# Fitting an antibody to the strands of alanine-tRNA ligase

How can an antibody grip a set of strands where glycine and alanine offer little side chain to hold, and where hydrophobic residues lie among polar and charged ones? That is the problem at this site on alanine-tRNA ligase from Enterobacteriaceae. Nothing here is measured: all structures and outcomes are computed predictions.

Target sequence: MLATVAEGKVSLIAGVSKDVTDRVKAGELIGMVAQQVGGKGGGRPDMAQAGGTDAAALPAALASVKGWVSAKLQ

Starting antibody Fv: VH: EVQLVESGGGLVQPGGSLRLSCATSGFTFLFTQMSWVRQPPGKALEWLGFIRNIIMGETTEYSASVKGRFSISRDNSQSILYLQMNTLRAEDSATYYCARSAFFFYNFDYWGQGTSVTVSS VL: DIVMTQSPSSLAVSAGEKVTMSCKSSQSYPPYDNTKLDVAWYQQKPGQSPKLLIYWNKNRESGVPDRFTGSGSGTDFTLTINGVQAEDLAVYYCKQDNAPFTFGGGTKLELK

A model of the two together, with the target as the first chain:
Amino acid sequence: MLATVAEGKVSLIAGVSKDVTDRVKAGELIGMVAQQVGGKGGGRPDMAQAGGTDAAALPAALASVKGWVSAKLQ
Amino acid sequence: EVQLVESGGGLVQPGGSLRLSCATSGFTFLFTQMSWVRQPPGKALEWLGFIRNIIMGETTEYSASVKGRFSISRDNSQSILYLQMNTLRAEDSATYYCARSAFFFYNFDYWGQGTSVTVSS
Amino acid sequence: DIVMTQSPSSLAVSAGEKVTMSCKSSQSYPPYDNTKLDVAWYQQKPGQSPKLLIYWNKNRESGVPDRFTGSGSGTDFTLTINGVQAEDLAVYYCKQDNAPFTFGGGTKLELK
């Protein structure tokens, strides 16, 4: 998961290795993170993008990724 | 500075073809979704279609009004967006705008000045 | 396709008045995914290209005066101008943000 902030707007990109896309989908991950930064996104199972408006929430949103991925992988 | 400049408009006969170009600068075109929007004189805006960025596979979607007749392509090395218009009809007469999407897919934060297309015999 | 119906088609107001215009969609998306229906508002002055005012229902684009306010959700969306100025005379279009994108028919704002 990579993120940038420009002009107060958040840009997000997520990638998932195709050998695990049956368990973890980039679109679901990006949606989970995007919600926390006041945004939305989409994509395919191996690659997704999102935007958001709440740059202040970005550090906490990024910190939530590891736990979310671990839960999906079991 | 973000710039979008449409060109290639003109007069064409019904059934004819025309290719519009949108030259872009001032942003990372490769990672940007681009749309075409038209406006007949004195009428509302109509979205025609978009082409996704390289991350999303550069896939296209079209409005029902132009699907099968128009196609959108991009030249990422030159940062140029194209609209190929085939089987033109009188109702395709409009000003054609290119627009970029902010936040990946959704709003059109920058628009070109437009290029005029007139379809008449 | 989602139909966007704007009302009124035109209105005339005096400078300083509050103006509200409506945009209604023919459907809303299920809330269980991240593609809920959102609306953007565009201003088009005579002879000019459209300009983005409001995105995702309520967020003002950079440089847009705070007299412009977007609101609404579901199928009912509004643009409000709190204290109309002469430079606000334009046609206003709403657009729903799920492909295939669709615009409303526009609301023309005129000064009395």

Binder residues are marked HC (heavy chain) or LC (light chain) and numbered sequentially along each chain. The starting design, which has no reliably modelled position on the target, is the first running best.

## The heavy-chain loops

What does changing HC glycine 57 to aspartate do in CDR-H2?

Result: Predicted affinity stays about the same, and the change is not kept. It adds a negative charge, but neither version docks convincingly, so there are no contacts to interpret.

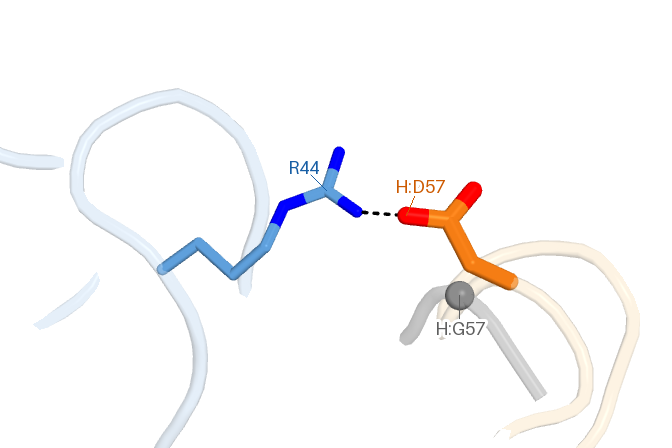
HC glycine 57 to aspartate with target Arg44, showing the old residue in gray, the new in orange and the target in blue. These views use one predicted model apiece and draw its polar contacts as dashes; some don't hold up in repeat predictions, and the text doesn't count them.

How does HC phenylalanine 104 to tyrosine fare in CDR-H3?

Result: The modelled interaction is essentially unchanged, so HC Phe104 stays. With or without a hydroxyl on this ring, the binder's placement is uncertain.

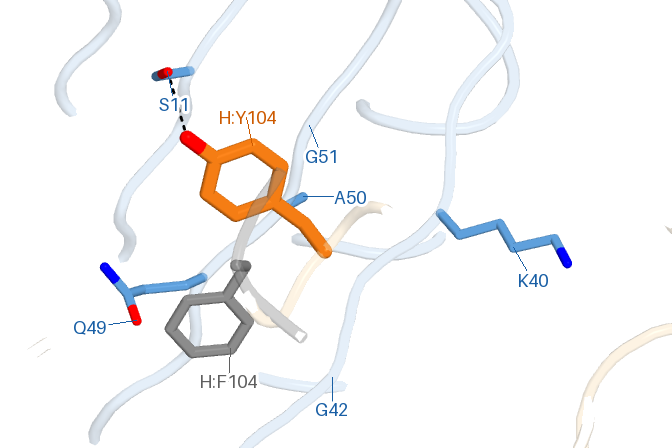
HC phenylalanine 104 to tyrosine, with target Ser11, Lys40, Gln49 and Gly51.

What follows from HC phenylalanine 103 to leucine together with HC phenylalanine 104 to glycine?

Result: The modelled interface improves, and this variant becomes the running best. A defined binding arrangement now appears. HC Leu103 makes a backbone hydrogen bond to target Ser11 and rests against target Ser11, Ile13 and Gln49, while HC Gly104 hydrogen-bonds to target Gly51, backbone to backbone. Removing two bulky rings plausibly lets CDR-H3 approach the strands, though neither change is tested alone.

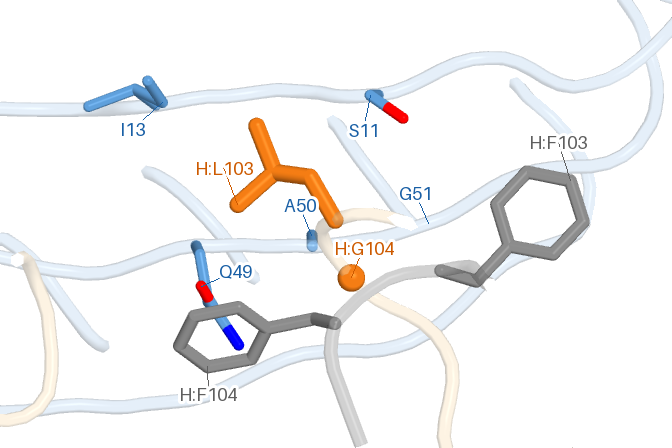
HC phenylalanine 103 to leucine and HC phenylalanine 104 to glycine, with target Ser11, Ile13, Gln49 and Gly51.

## Around target Gln49 and Lys40

What happens when HC methionine 56 to glutamine, in CDR-H2, accompanies LC aspartate 38 to serine, in CDR-L1?

Result: Predicted affinity decreases sharply, and both changes are dropped. In the running best, HC Met56 lies against target Gly43 and Gln49, and LC Asp38 forms a salt bridge with target Lys40. The variant cannot be placed reliably. Neutral serine cannot preserve the charge pair, a possible cause, although the glutamine may also contribute.

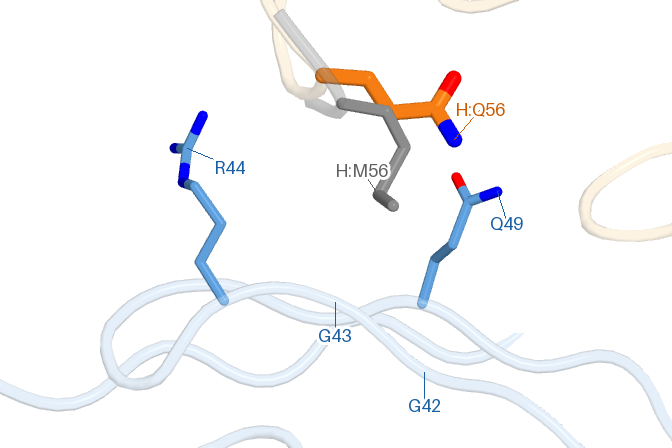
HC methionine 56 to glutamine, with target Gly42, Gly43, Arg44 and Gln49.

What about HC methionine 56 to glutamate with LC tryptophan 56 to glutamine?

Result: This variant is predicted to bind far more weakly and is set aside. No dependable arrangement remains. Before the change, LC Trp56 in CDR-L2 covers target Gly39, Lys40, Gly51, Gly52 and Thr53. A broad ring suits the backbone that glycines leave exposed, and glutamine offers much less surface. This pair alone cannot separate that loss from the replacement of HC Met56.

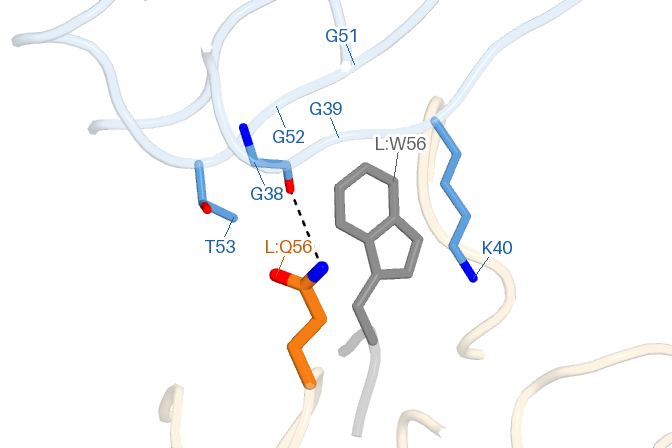
LC tryptophan 56 to glutamine, with target Gly39, Lys40, Gly51, Gly52 and Thr53.

How does the design respond to LC threonine 35 to lysine plus LC phenylalanine 101 to tyrosine?

Result: Predicted binding holds roughly level, and the running best stands. LC Thr35 in CDR-L1 only grazes target Lys40, and the lysine replacing it finds no lasting partner. Neither ring at LC 101, in CDR-L3, engages the target consistently, which may explain the indifference.

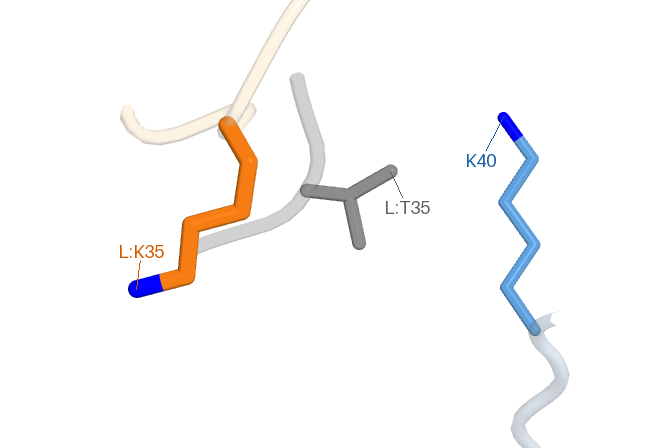
LC threonine 35 to lysine, with target Lys40.

## CDR-H2, CDR-H3 and the target strands

What comes of HC asparagine 53 to glutamine combined with HC tyrosine 110 to asparagine?

Result: The modelled interface deteriorates greatly, so neither is kept. HC Asn53 in CDR-H2 hydrogen-bonds to target Gln49, and HC Tyr110 in CDR-H3 brushes target Glu7, whereas the variant has no settled position. Glutamine's extra methylene could misplace the bonding amide, but losing the ring may matter too.

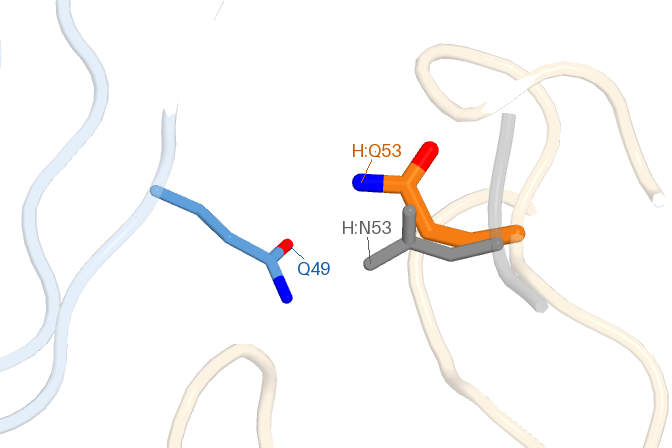
HC asparagine 53 to glutamine, with target Gln49.

What does HC glycine 104 to glutamine do on its own?

Result: It is predicted to impair binding severely, and glycine stays. The defined arrangement disappears, and with it the backbone bond to target Gly51. Such a close approach probably needs glycine's small size or its unusual backbone freedom.

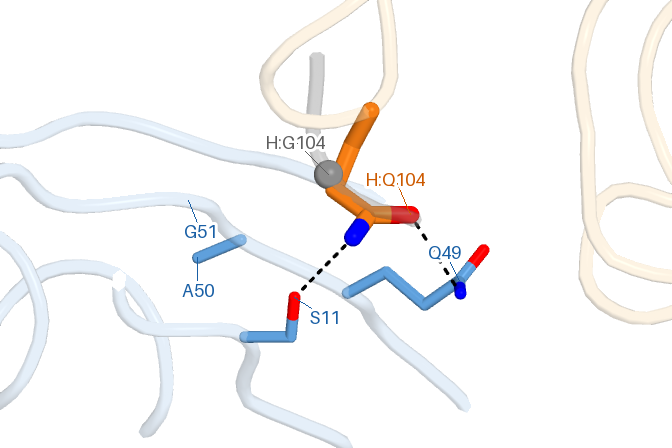
HC glycine 104 to glutamine, with target Ser11, Gln49, Ala50 and Gly51.

Where does HC isoleucine 55 to methionine, paired with LC serine 62 to tyrosine, leave the design?

Result: Predicted affinity hardly moves, and the pair is not adopted. HC Ile55 in CDR-H2 touches target Ile13 and Met47, while methionine keeps only Ile13. Either residue at LC 62, in CDR-L2, sits against target Glu7. HC Met56 also loses touch with target Gly43, and HC Leu103 with target Ile13, suggesting some tolerance in this packing.

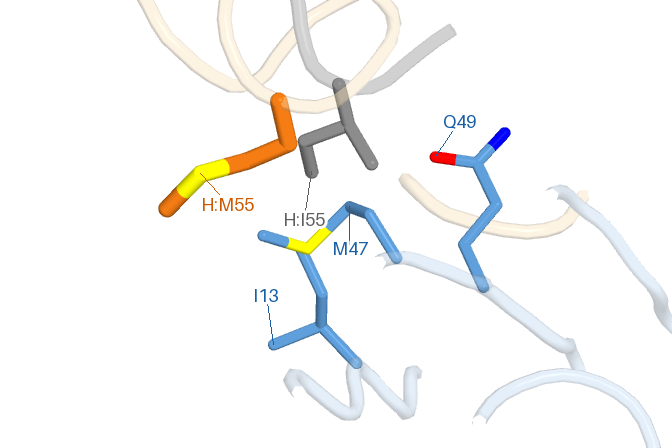
HC isoleucine 55 to methionine, with target Ile13, Met47 and Gln49.

What is the effect of HC glycine 104 to methionine with LC tyrosine 55 to glutamine?

Result: The modelled interaction gets much weaker, and the variant is discarded. Its docking is uncertain. It replaces both the glycine bonded to target Gly51 and a framework ring that leans on target Lys9 and Thr53. Crowding at HC 104 would fit the previous glutamine result there, leaving the tyrosine's share unknown.

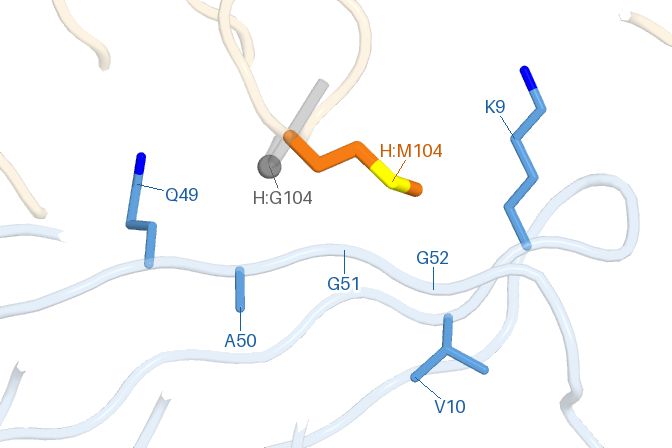
HC glycine 104 to methionine, with target Lys9, Val10, Gln49 and Gly51.

How do HC leucine 103 to isoleucine and HC glycine 104 to glutamine behave together?

Result: Predicted affinity decreases steeply, leaving the running best in place. The backbone bonds to target Ser11 and Gly51 can no longer be assigned. Glutamine at HC 104 is damaging alone, and moving the branch point of its neighbour brings no rescue.

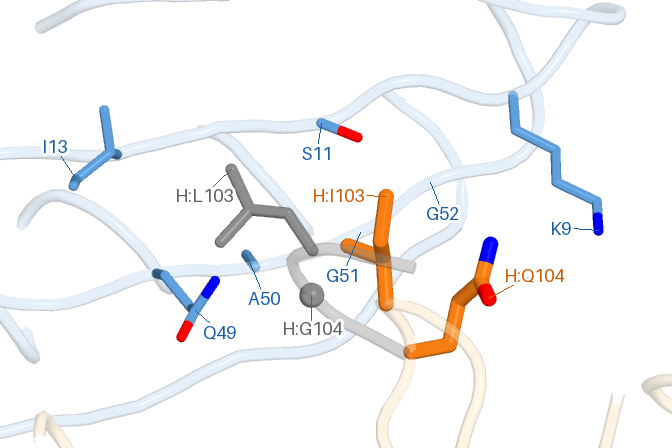
HC leucine 103 to isoleucine and HC glycine 104 to glutamine, with target Ser11, Ile13, Gln49 and Gly51.

And HC leucine 103 to proline with HC glycine 104 to arginine?

Result: The modelled interface deteriorates badly, and neither change is retained. The loop's fit against target Ser11 and Gly51 gives way to an uncertain placement. Proline restricts the backbone and lacks an amide hydrogen, while arginine adds bulk and charge, so either could disrupt the fit.

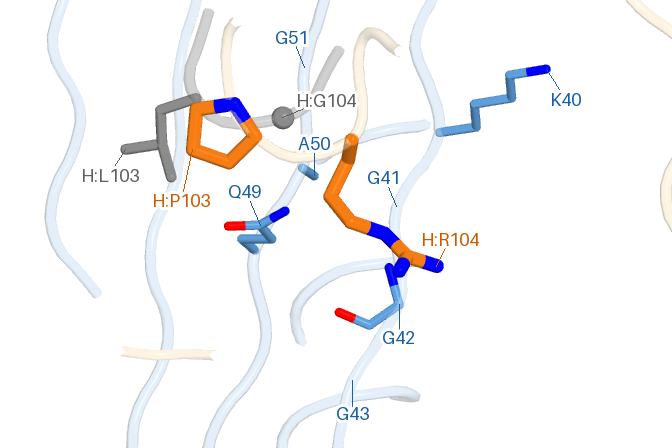
HC leucine 103 to proline and HC glycine 104 to arginine, with target Lys40, Gly42, Gln49 and Gly51.

## Loops of both chains

What happens with LC threonine 35 to asparagine and LC aspartate 38 to glycine?

Result: The variant is predicted to bind much more weakly and is dropped. It docks unreliably, having replaced both a glancing contact and the salt bridge to target Lys40. Since LC 35 tolerates lysine and both variants lacking LC Asp38 fare poorly, the lost charge pair is the likelier cause, though it is not isolated.

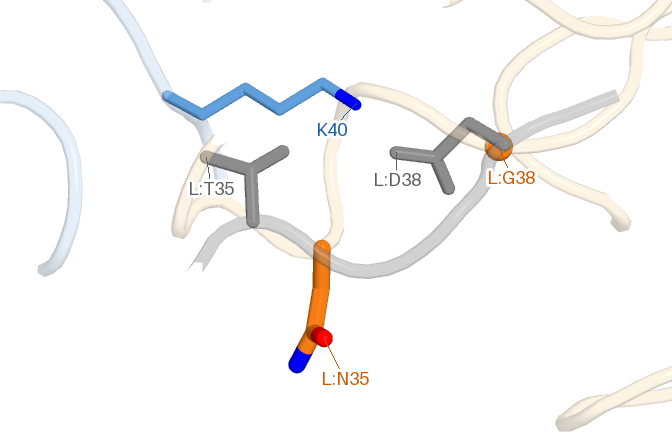
LC threonine 35 to asparagine and LC aspartate 38 to glycine, with target Lys40.

What does HC methionine 56 to glutamate do by itself?

Result: Predicted affinity increases, making this the running best. HC Glu56 stays against target Gln49 and gives up methionine's contact with target Gly43, so the contacts do not explain the gain. The outcome does suggest that losing LC Trp56 is what harms the earlier variant containing this glutamate.

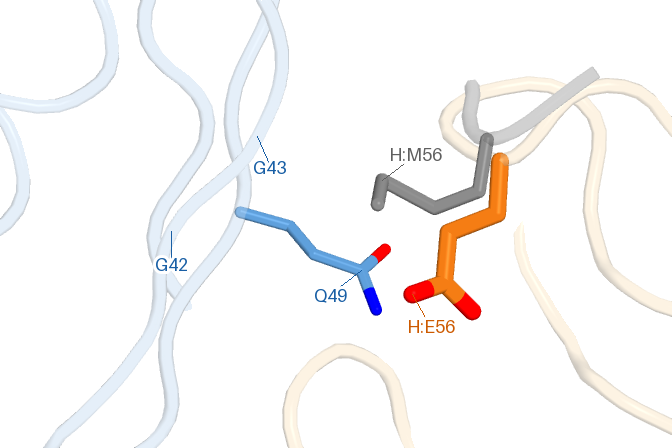
HC methionine 56 to glutamate, with target Gly42, Gly43 and Gln49.

How does HC alanine 102 to proline, in CDR-H3, fare alongside LC phenylalanine 101 to tyrosine?

Result: The modelled interaction gets stronger, and both changes are carried forward. Neither position holds a persistent target contact before or after, but HC Tyr106 gains a hydrogen bond to target Gln49. Proline may steady CDR-H3 in a useful shape, although a contribution from LC Tyr101 cannot be excluded.

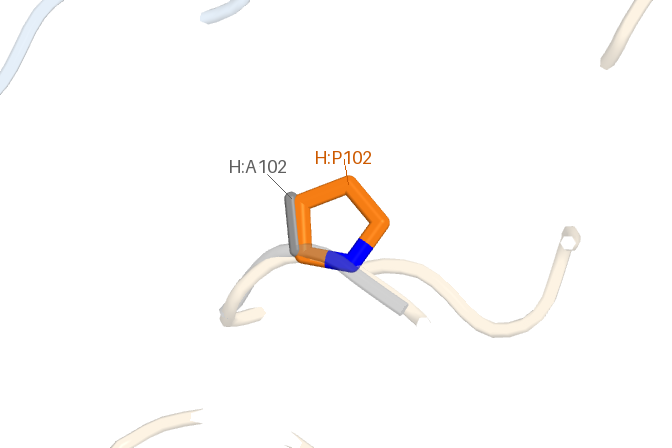
HC alanine 102 to proline, with no target residue near enough to draw.

## The whole interface

This last variant is the overall best, predicted to bind far more tightly than the start through a confidently modelled interface. Its new residues are HC Glu56, Pro102, Leu103 and Gly104, and LC Tyr101.

Final sequence: VH: EVQLVESGGGLVQPGGSLRLSCATSGFTFLFTQMSWVRQPPGKALEWLGFIRNIIEGETTEYSASVKGRFSISRDNSQSILYLQMNTLRAEDSATYYCARSPLGFYNFDYWGQGTSVTVSS VL: DIVMTQSPSSLAVSAGEKVTMSCKSSQSYPPYDNTKLDVAWYQQKPGQSPKLLIYWNKNRESGVPDRFTGSGSGTDFTLTINGVQAEDLAVYYCKQDNAPYTFGGGTKLELK

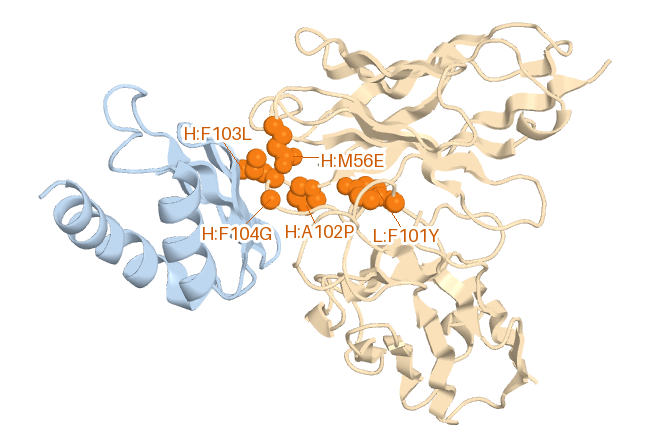
The final complex, with the target pale blue, the binder pale orange and side chains that differ from the start as orange spheres.

The predictions favor a CDR-H3 that lies close to the strands, with leucine at HC 103 against target Ser11 and Ile13, and HC Phe105 over target Lys9, Gly51 and Gly52. Between them they favor glycine, although its earlier bond to target Gly51 is not among the final contacts. Target Gln49 takes polar partners, hydrogen-bonding with HC Asn53, Glu56 and Tyr106 in the final model, while hydrophobic HC Phe31 and Ile55 cover target Ile13.

On the light chain, the predictions favor an acid at LC 38 facing target Lys40, a broad aromatic at LC 56 over the target glycines and, less certainly, tyrosine at LC 55. They argue against placing a large side chain at HC 104, removing the charge at LC 38 or trading the ring at LC 56 for a smaller polar group.